Engineer: The target is ribosome-binding factor A from Aquificota: MKGGHRIERLQELFKEEISRMLVEGRIKDPGVGFVTITKVEVTRDLSFATVYFSVMGSEEEKEETLHALERAAGYIQGQMGRSIRVRKIPRLRFKVDKNLEHSLRIGELLQKIREKK

The starting minibinder is: GKKDYKILRVPFEFEGNVFVGNVRVKKISKSEEKKAKKLIKELKKYIRVFVSELPKEEKSPEVIIAFMASAFKELLKENGFDVFINQ

The predicted pose of the binder on its target:
Amino acid sequence: MKGGHRIERLQELFKEEISRMLVEGRIKDPGVGFVTITKVEVTRDLSFATVYFSVMGSEEEKEETLHALERAAGYIQGQMGRSIRVRKIPRLRFKVDKNLEHSLRIGELLQKIREKK
Amino acid sequence: GKKDYKILRVPFEFEGNVFVGNVRVKKISKSEEKKAKKLIKELKKYIRVFVSELPKEEKSPEVIIAFMASAFKELLKENGFDVFINQ
């Protein structure tokens, strides 16, 4: 049990740092739309980190956000190396976190906002 | 030109989760940008109240980001802003 927490804490630290960069506007690529980082998964040898994110939009808007994050990957990795003390900062890969089960509910919530206007 | 739009940044935090929106809006003046930023500020208050009232099982990051994106885009459009949907 104790041995398994080290990677999980590192994954949370990466998630927090990447989220901070987004909030602070440090990733200035205009292709970034509406996004939240949902989790980070790191390989056991620290070679790669897969950064999952949720994004709202058409398939084109999702691809645009993905490409923007991928263009920024080297910058993000470099910033993580300056703020997180580890022997190896993983190379970043970005992947959209699919969420199909919420689509109908979102439509309902939007309808309620229009009615309250 | 490359700067035919302004990007309005919308950071939002709720219950320990961080959400960021970047909305591209065509050709706006400085006064229109100021008005849009005021509107965004007020909308964040409404979104926070609305999300806080959702059932616990519906307060996922995925639902919140989708709601944010749709609400900001639609309300900006309703207030006369030309919002890019996609390319």

Analyst: All structures and binding changes here are computed from modelled interfaces, and none is measured.

Engineer: The first variant is G21A/R24Y/L43F. Binder G21 grazes target G33 and F34, R24 forms a salt bridge with target E64, and L43 has no steady contact. How well does it bind?

Analyst: Probably less well than the start, which remains the reference. No reliable pose emerges. Crowding at 21 or the lost charge pair could be responsible, but the edits can't be separated.

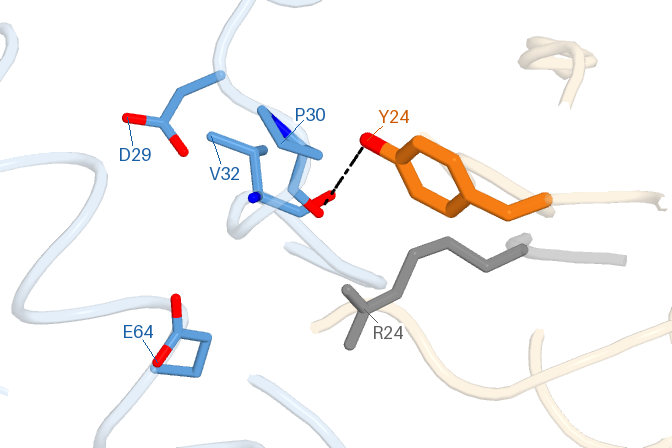
R24Y near target P30, V32 and E64, with the old side chain gray, the new one orange and target residues blue. Dashes in these pictures mark polar contacts in a single prediction; the text goes by what most predictions agree on, which may be fewer bonds.

Engineer: Next is S60T/I65L/A69F. Loop residue S60 brushes target H102. In the binder's second helix, I65 touches target F34, V35 and T36, and A69 touches F34 and M56. Does this raise or lower binding?

Analyst: It is predicted to raise it, so this becomes the reference. L65 trades target T36 for S54, V55 and M56, F69 adds G57, and T60 makes no steady contact. Fuller coverage of the target's hydrophobic strands may explain the shared gain.

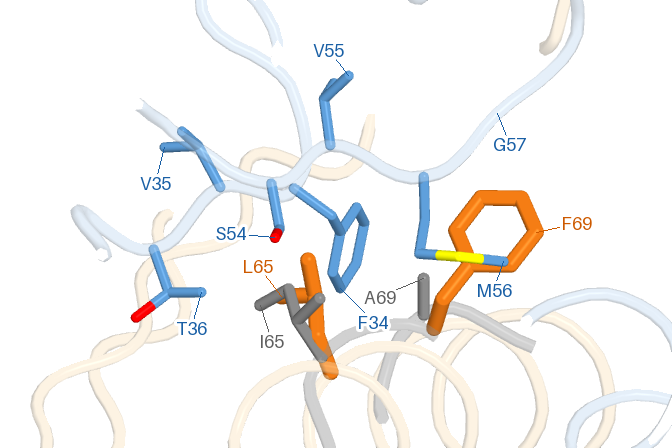
I65L and A69F beside target F34, V35 and M56.

Engineer: Binder E62 lies against target N99 and H102, near the like-charged D97. Is E62K beneficial, detrimental or neutral?

Analyst: Detrimental, by prediction. K62 forms a salt bridge with target D97 but leaves H102. That exchange may be a poor one, since exposed charge pairs often contribute little.

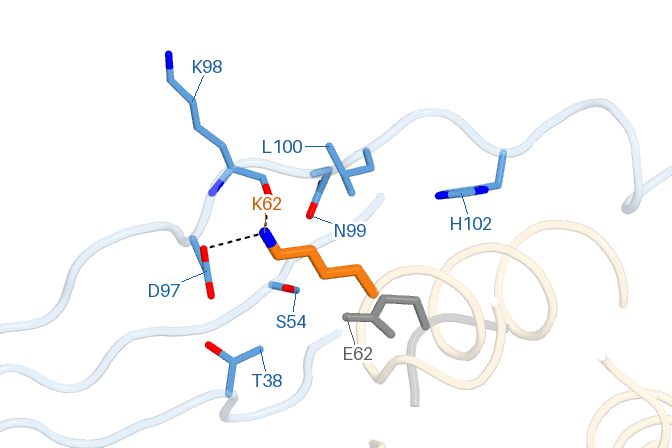
E62K with target D97, N99 and H102.

Engineer: Binder A66 sits against target M56 and I106. How does A66W fare?

Analyst: It probably binds far less well, and no dependable pose is found. Tryptophan seems too large for the space between the binder helix and these residues.

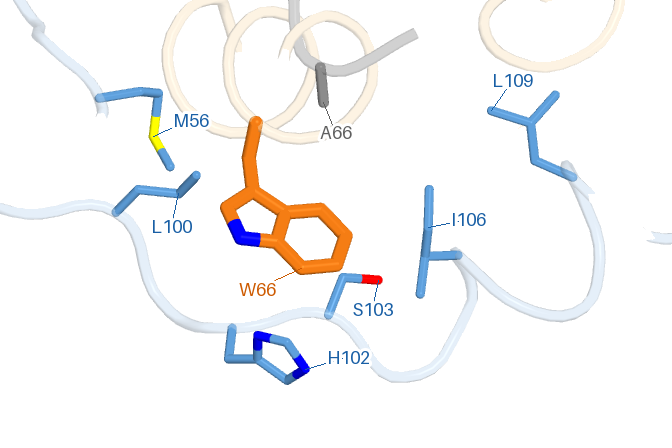
A66W with target M56 and I106.

Engineer: Take R9A/E58Q/F72L. Binder R9 hydrogen-bonds to the backbone of target V23 and touches G25, E58 pairs with target R105, and F72 rests on target F34. Which way does binding move?

Analyst: Sharply down, most likely, with no trustworthy pose. Polar and aromatic contacts change together, so the cause is unresolved.

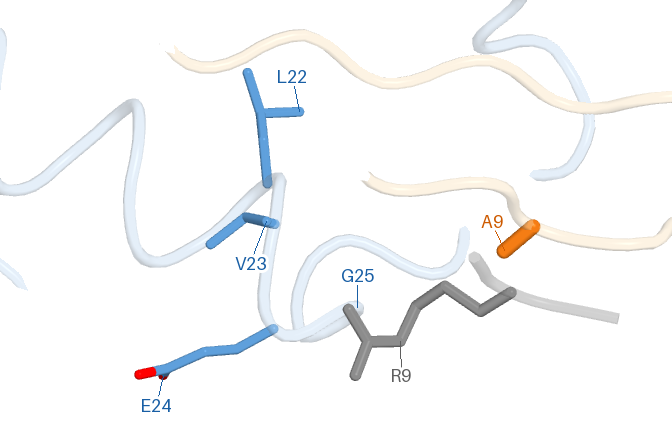
R9A beside target V23 and G25.

Engineer: What label suits E58W alone, replacing the binder glutamate paired with target R105?

Analyst: Neutral in the prediction, so the reference stays. W58 lies along target R105, E108 and L109. Its broader packing may offset the lost salt bridge.

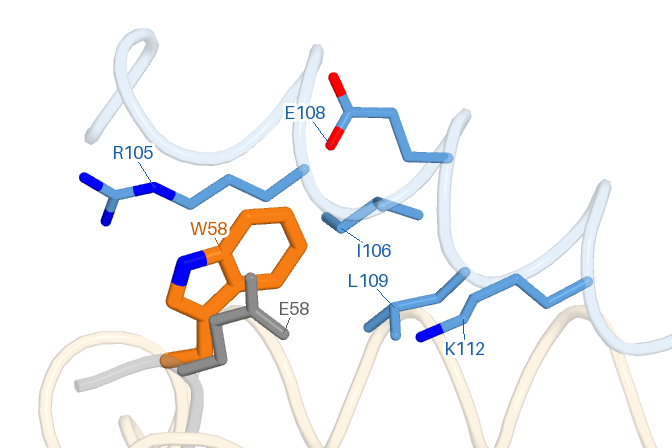
E58W with target R105, E108 and L109.

Engineer: I85, in the binder's tail, leans on target E61. How well does I85H bind?

Analyst: Probably far better, and it becomes the reference. H85 only grazes E61, while binder Y5, N22 and E62 gain contact with target P30, G33 and L100, respectively. A polar residue may suit the acidic neighbor, but the contacts don't explain so large a gain.

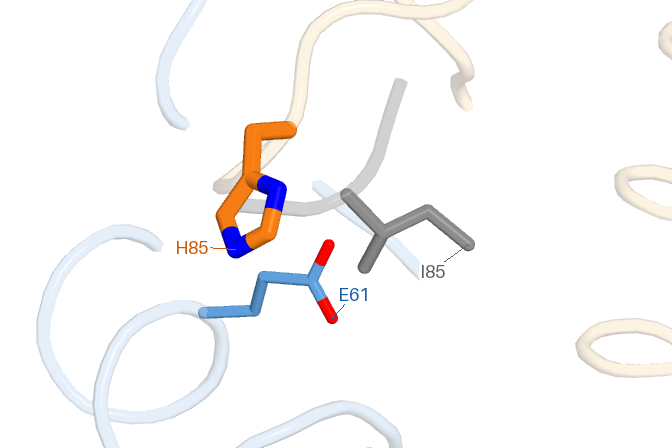
I85H near target E61.

Engineer: Now V51A/F69R/F72L. Binder V51 has no steady target contact, F69 covers target F34, M56 and G57, and F72 touches F34. Up or down?

Analyst: Down, most likely. R69 keeps those neighbors and adds a salt bridge to target E61, and L72 still reaches F34. The smaller side chains at 51 and 72 might weaken packing, though no edit is isolated.

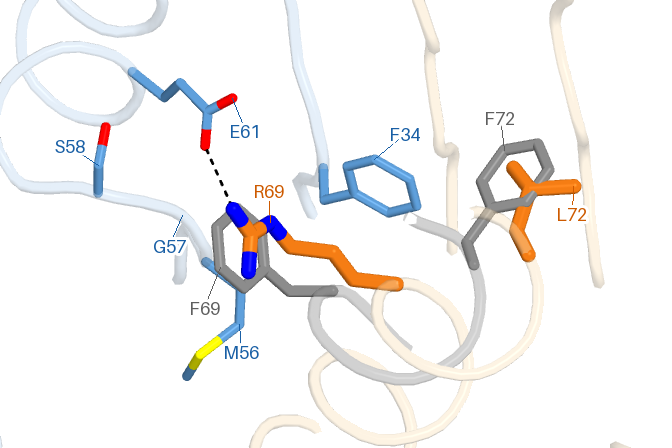
F69R and F72L with target F34, M56 and E61.

Engineer: How would you label L54I/M68Q/F69I? Binder L54 skims target L109, M68 touches target F34, and F69 spans F34, M56 and G57.

Analyst: Strongly detrimental, by prediction, and the pose is uncertain. Polar glutamine and shorter, branched isoleucine may cover target F34 poorly.

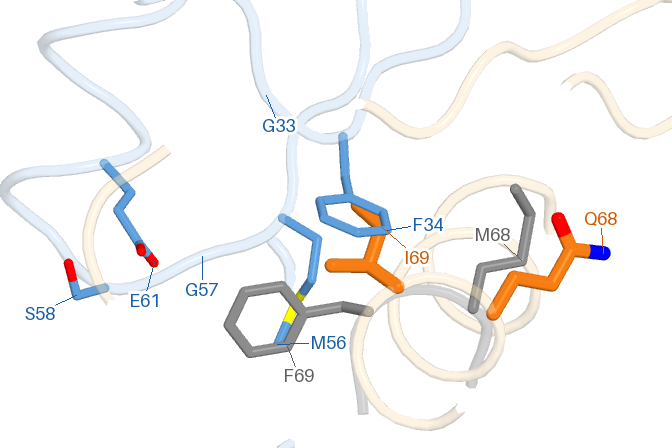
F69I and M68Q, overlaid on the earlier design's pose, near target F34 and M56.

Engineer: Consider G21Y/L65F/E74R. Binder G21 grazes target G33 and F34, L65 nestles among target F34, V35 and S54 to M56, and E74 pairs with target R114. How does it bind?

Analyst: Probably far less well, with no convincing pose. The rings could crowd the target's strands, and R74 could repel target R114.

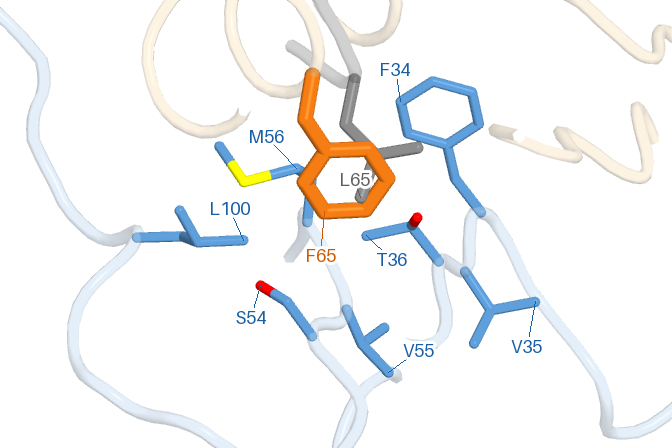
L65F among target F34, V35, S54 and M56.

Engineer: Binder V63 lightly touches target R105, I106 and L109. Would V63D raise or lower binding?

Analyst: It is expected to lower it greatly. D63 just brushes target S103, and binder A66 loses target I106. A charge is probably costly beside this helix's hydrophobic face.

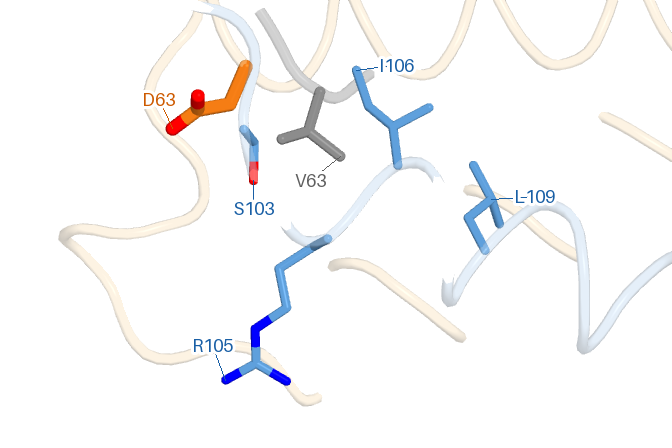
V63D with target S103, R105, I106 and L109.

Engineer: In the reference, binder E62 now pairs with target K98 and touches L100. What is the verdict on E62L?

Analyst: Predicted neutral, so it isn't kept. L62 meets target M56 and E101, while binder L65 shifts from M56 to T36. New packing may balance the lost charge pair.

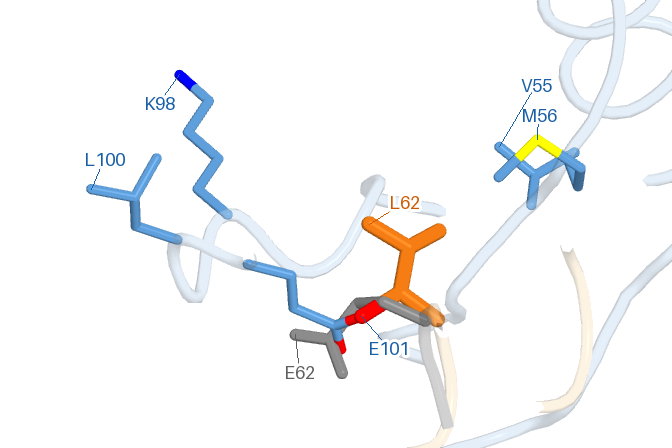
E62L with target M56, K98, L100 and E101.

Engineer: Next, R24Q/E62D/F69R. Binder R24 now grazes target P30, E62 contacts target K98 and L100, and F69 covers target F34, M56 and G57. How well does this bind?

Analyst: Probably better, and it becomes the reference. Q24 still grazes P30, D62 hydrogen-bonds to target H102, and R69 keeps the packing while pairing with target E61. Arginine's long chain and charged tip plausibly suit this spot. However, F69R also appears in the variant with V51A/F72L that is predicted to lose, so it can't take sole credit.

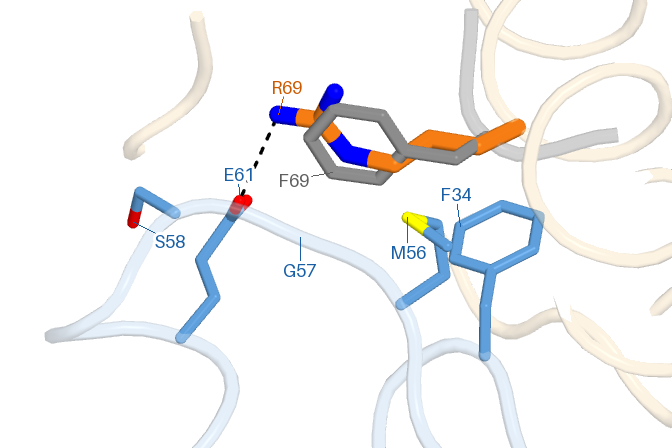
F69R with target F34, M56, G57 and E61.

Engineer: And N22R/D62Q/R69M? Binder N22 touches target V32 and hydrogen-bonds with the G33 backbone, D62 bonds to target H102, and R69 packs by target F34 and pairs with E61. Higher or lower?

Analyst: Far lower, most likely, and no pose is credible. Methionine can't form the salt bridge, and longer side chains at 22 and 62 may misplace their hydrogen bonds.

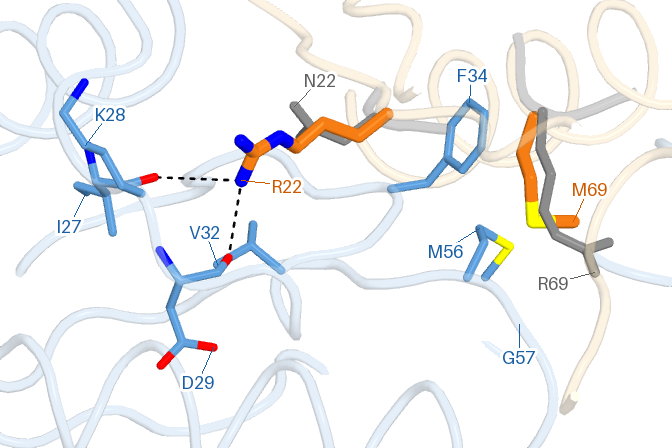
N22R and R69M near target V32, F34 and M56.

Engineer: Which label fits N17Y/V23E/D62E? Binder N17 hydrogen-bonds to target K15, V23 rests on target F34, and D62 bonds to target H102.

Analyst: Detrimental, as modelled. Y17 only skims target K15 and T36 to T38, E23 puts a charge against F34, and E62 moves to target L100. Lost hydrogen bonds or the poorly placed charge could explain it.

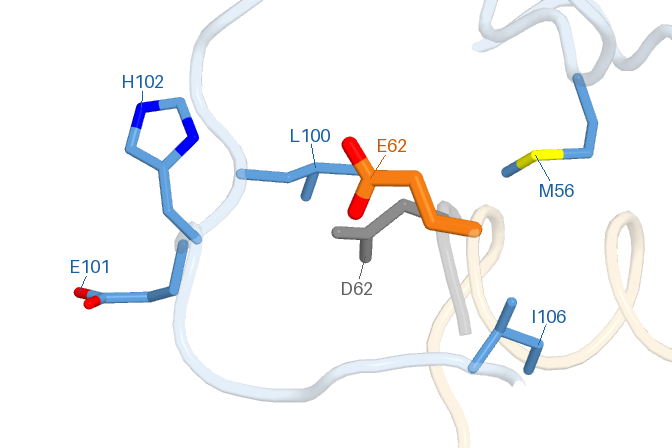
D62E with target L100 and H102.

Engineer: Then P11S/F19L/N22H. Binder P11 touches target V23, F19 lies on target T36, and N22 bonds to the backbone of target G33. How does it bind?

Analyst: Probably far less well, without a reliable pose. These edits may disturb the binder strands and their pairing with the target.

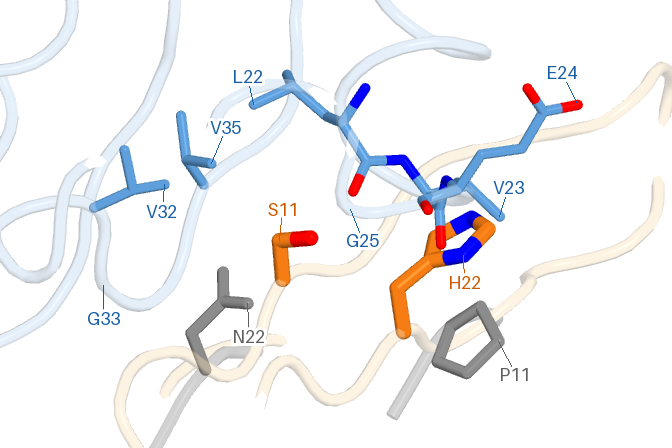
N22H and P11S, overlaid on the earlier design's pose, near target V23, V32 and G33.

Engineer: Which design is best overall?

Analyst: The one carrying R24Q/S60T/E62D/I65L/A69R/I85H, which has a confidently modelled interface and is predicted to bind far better than the start: GKKDYKILRVPFEFEGNVFVGNVQVKKISKSEEKKAKKLIKELKKYIRVFVSELPKEEKTPDVILAFMRSAFKELLKENGFDVFHNQ

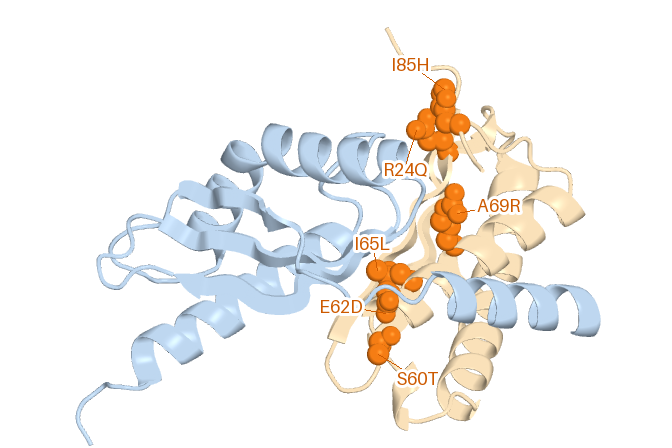
The final complex, with the target pale blue, the binder pale orange and side chains changed from the start as orange spheres.

Engineer: What does this target want from a binder?

Analyst: The predictions favor a binder strand whose backbone, at V18, V20 and N22, pairs with target G33 to T36. Around target F34 and M56, they favor hydrophobic cover from binder V23, L65, M68 and F72, with a small residue at 66. At the edges, the best design has R69 and K73 pairing with target E61, and D62 bonding to target H102, though those residues' separate contributions are uncertain. Histidine is strongly favored over isoleucine at binder 85, while 58 tolerates tryptophan and 62 tolerates leucine.

They argue against tryptophan at binder 66, aspartate at 63 and lysine at 62. On weaker evidence from combined edits, they also discourage enlarging binder G21, replacing N22 or shrinking F72.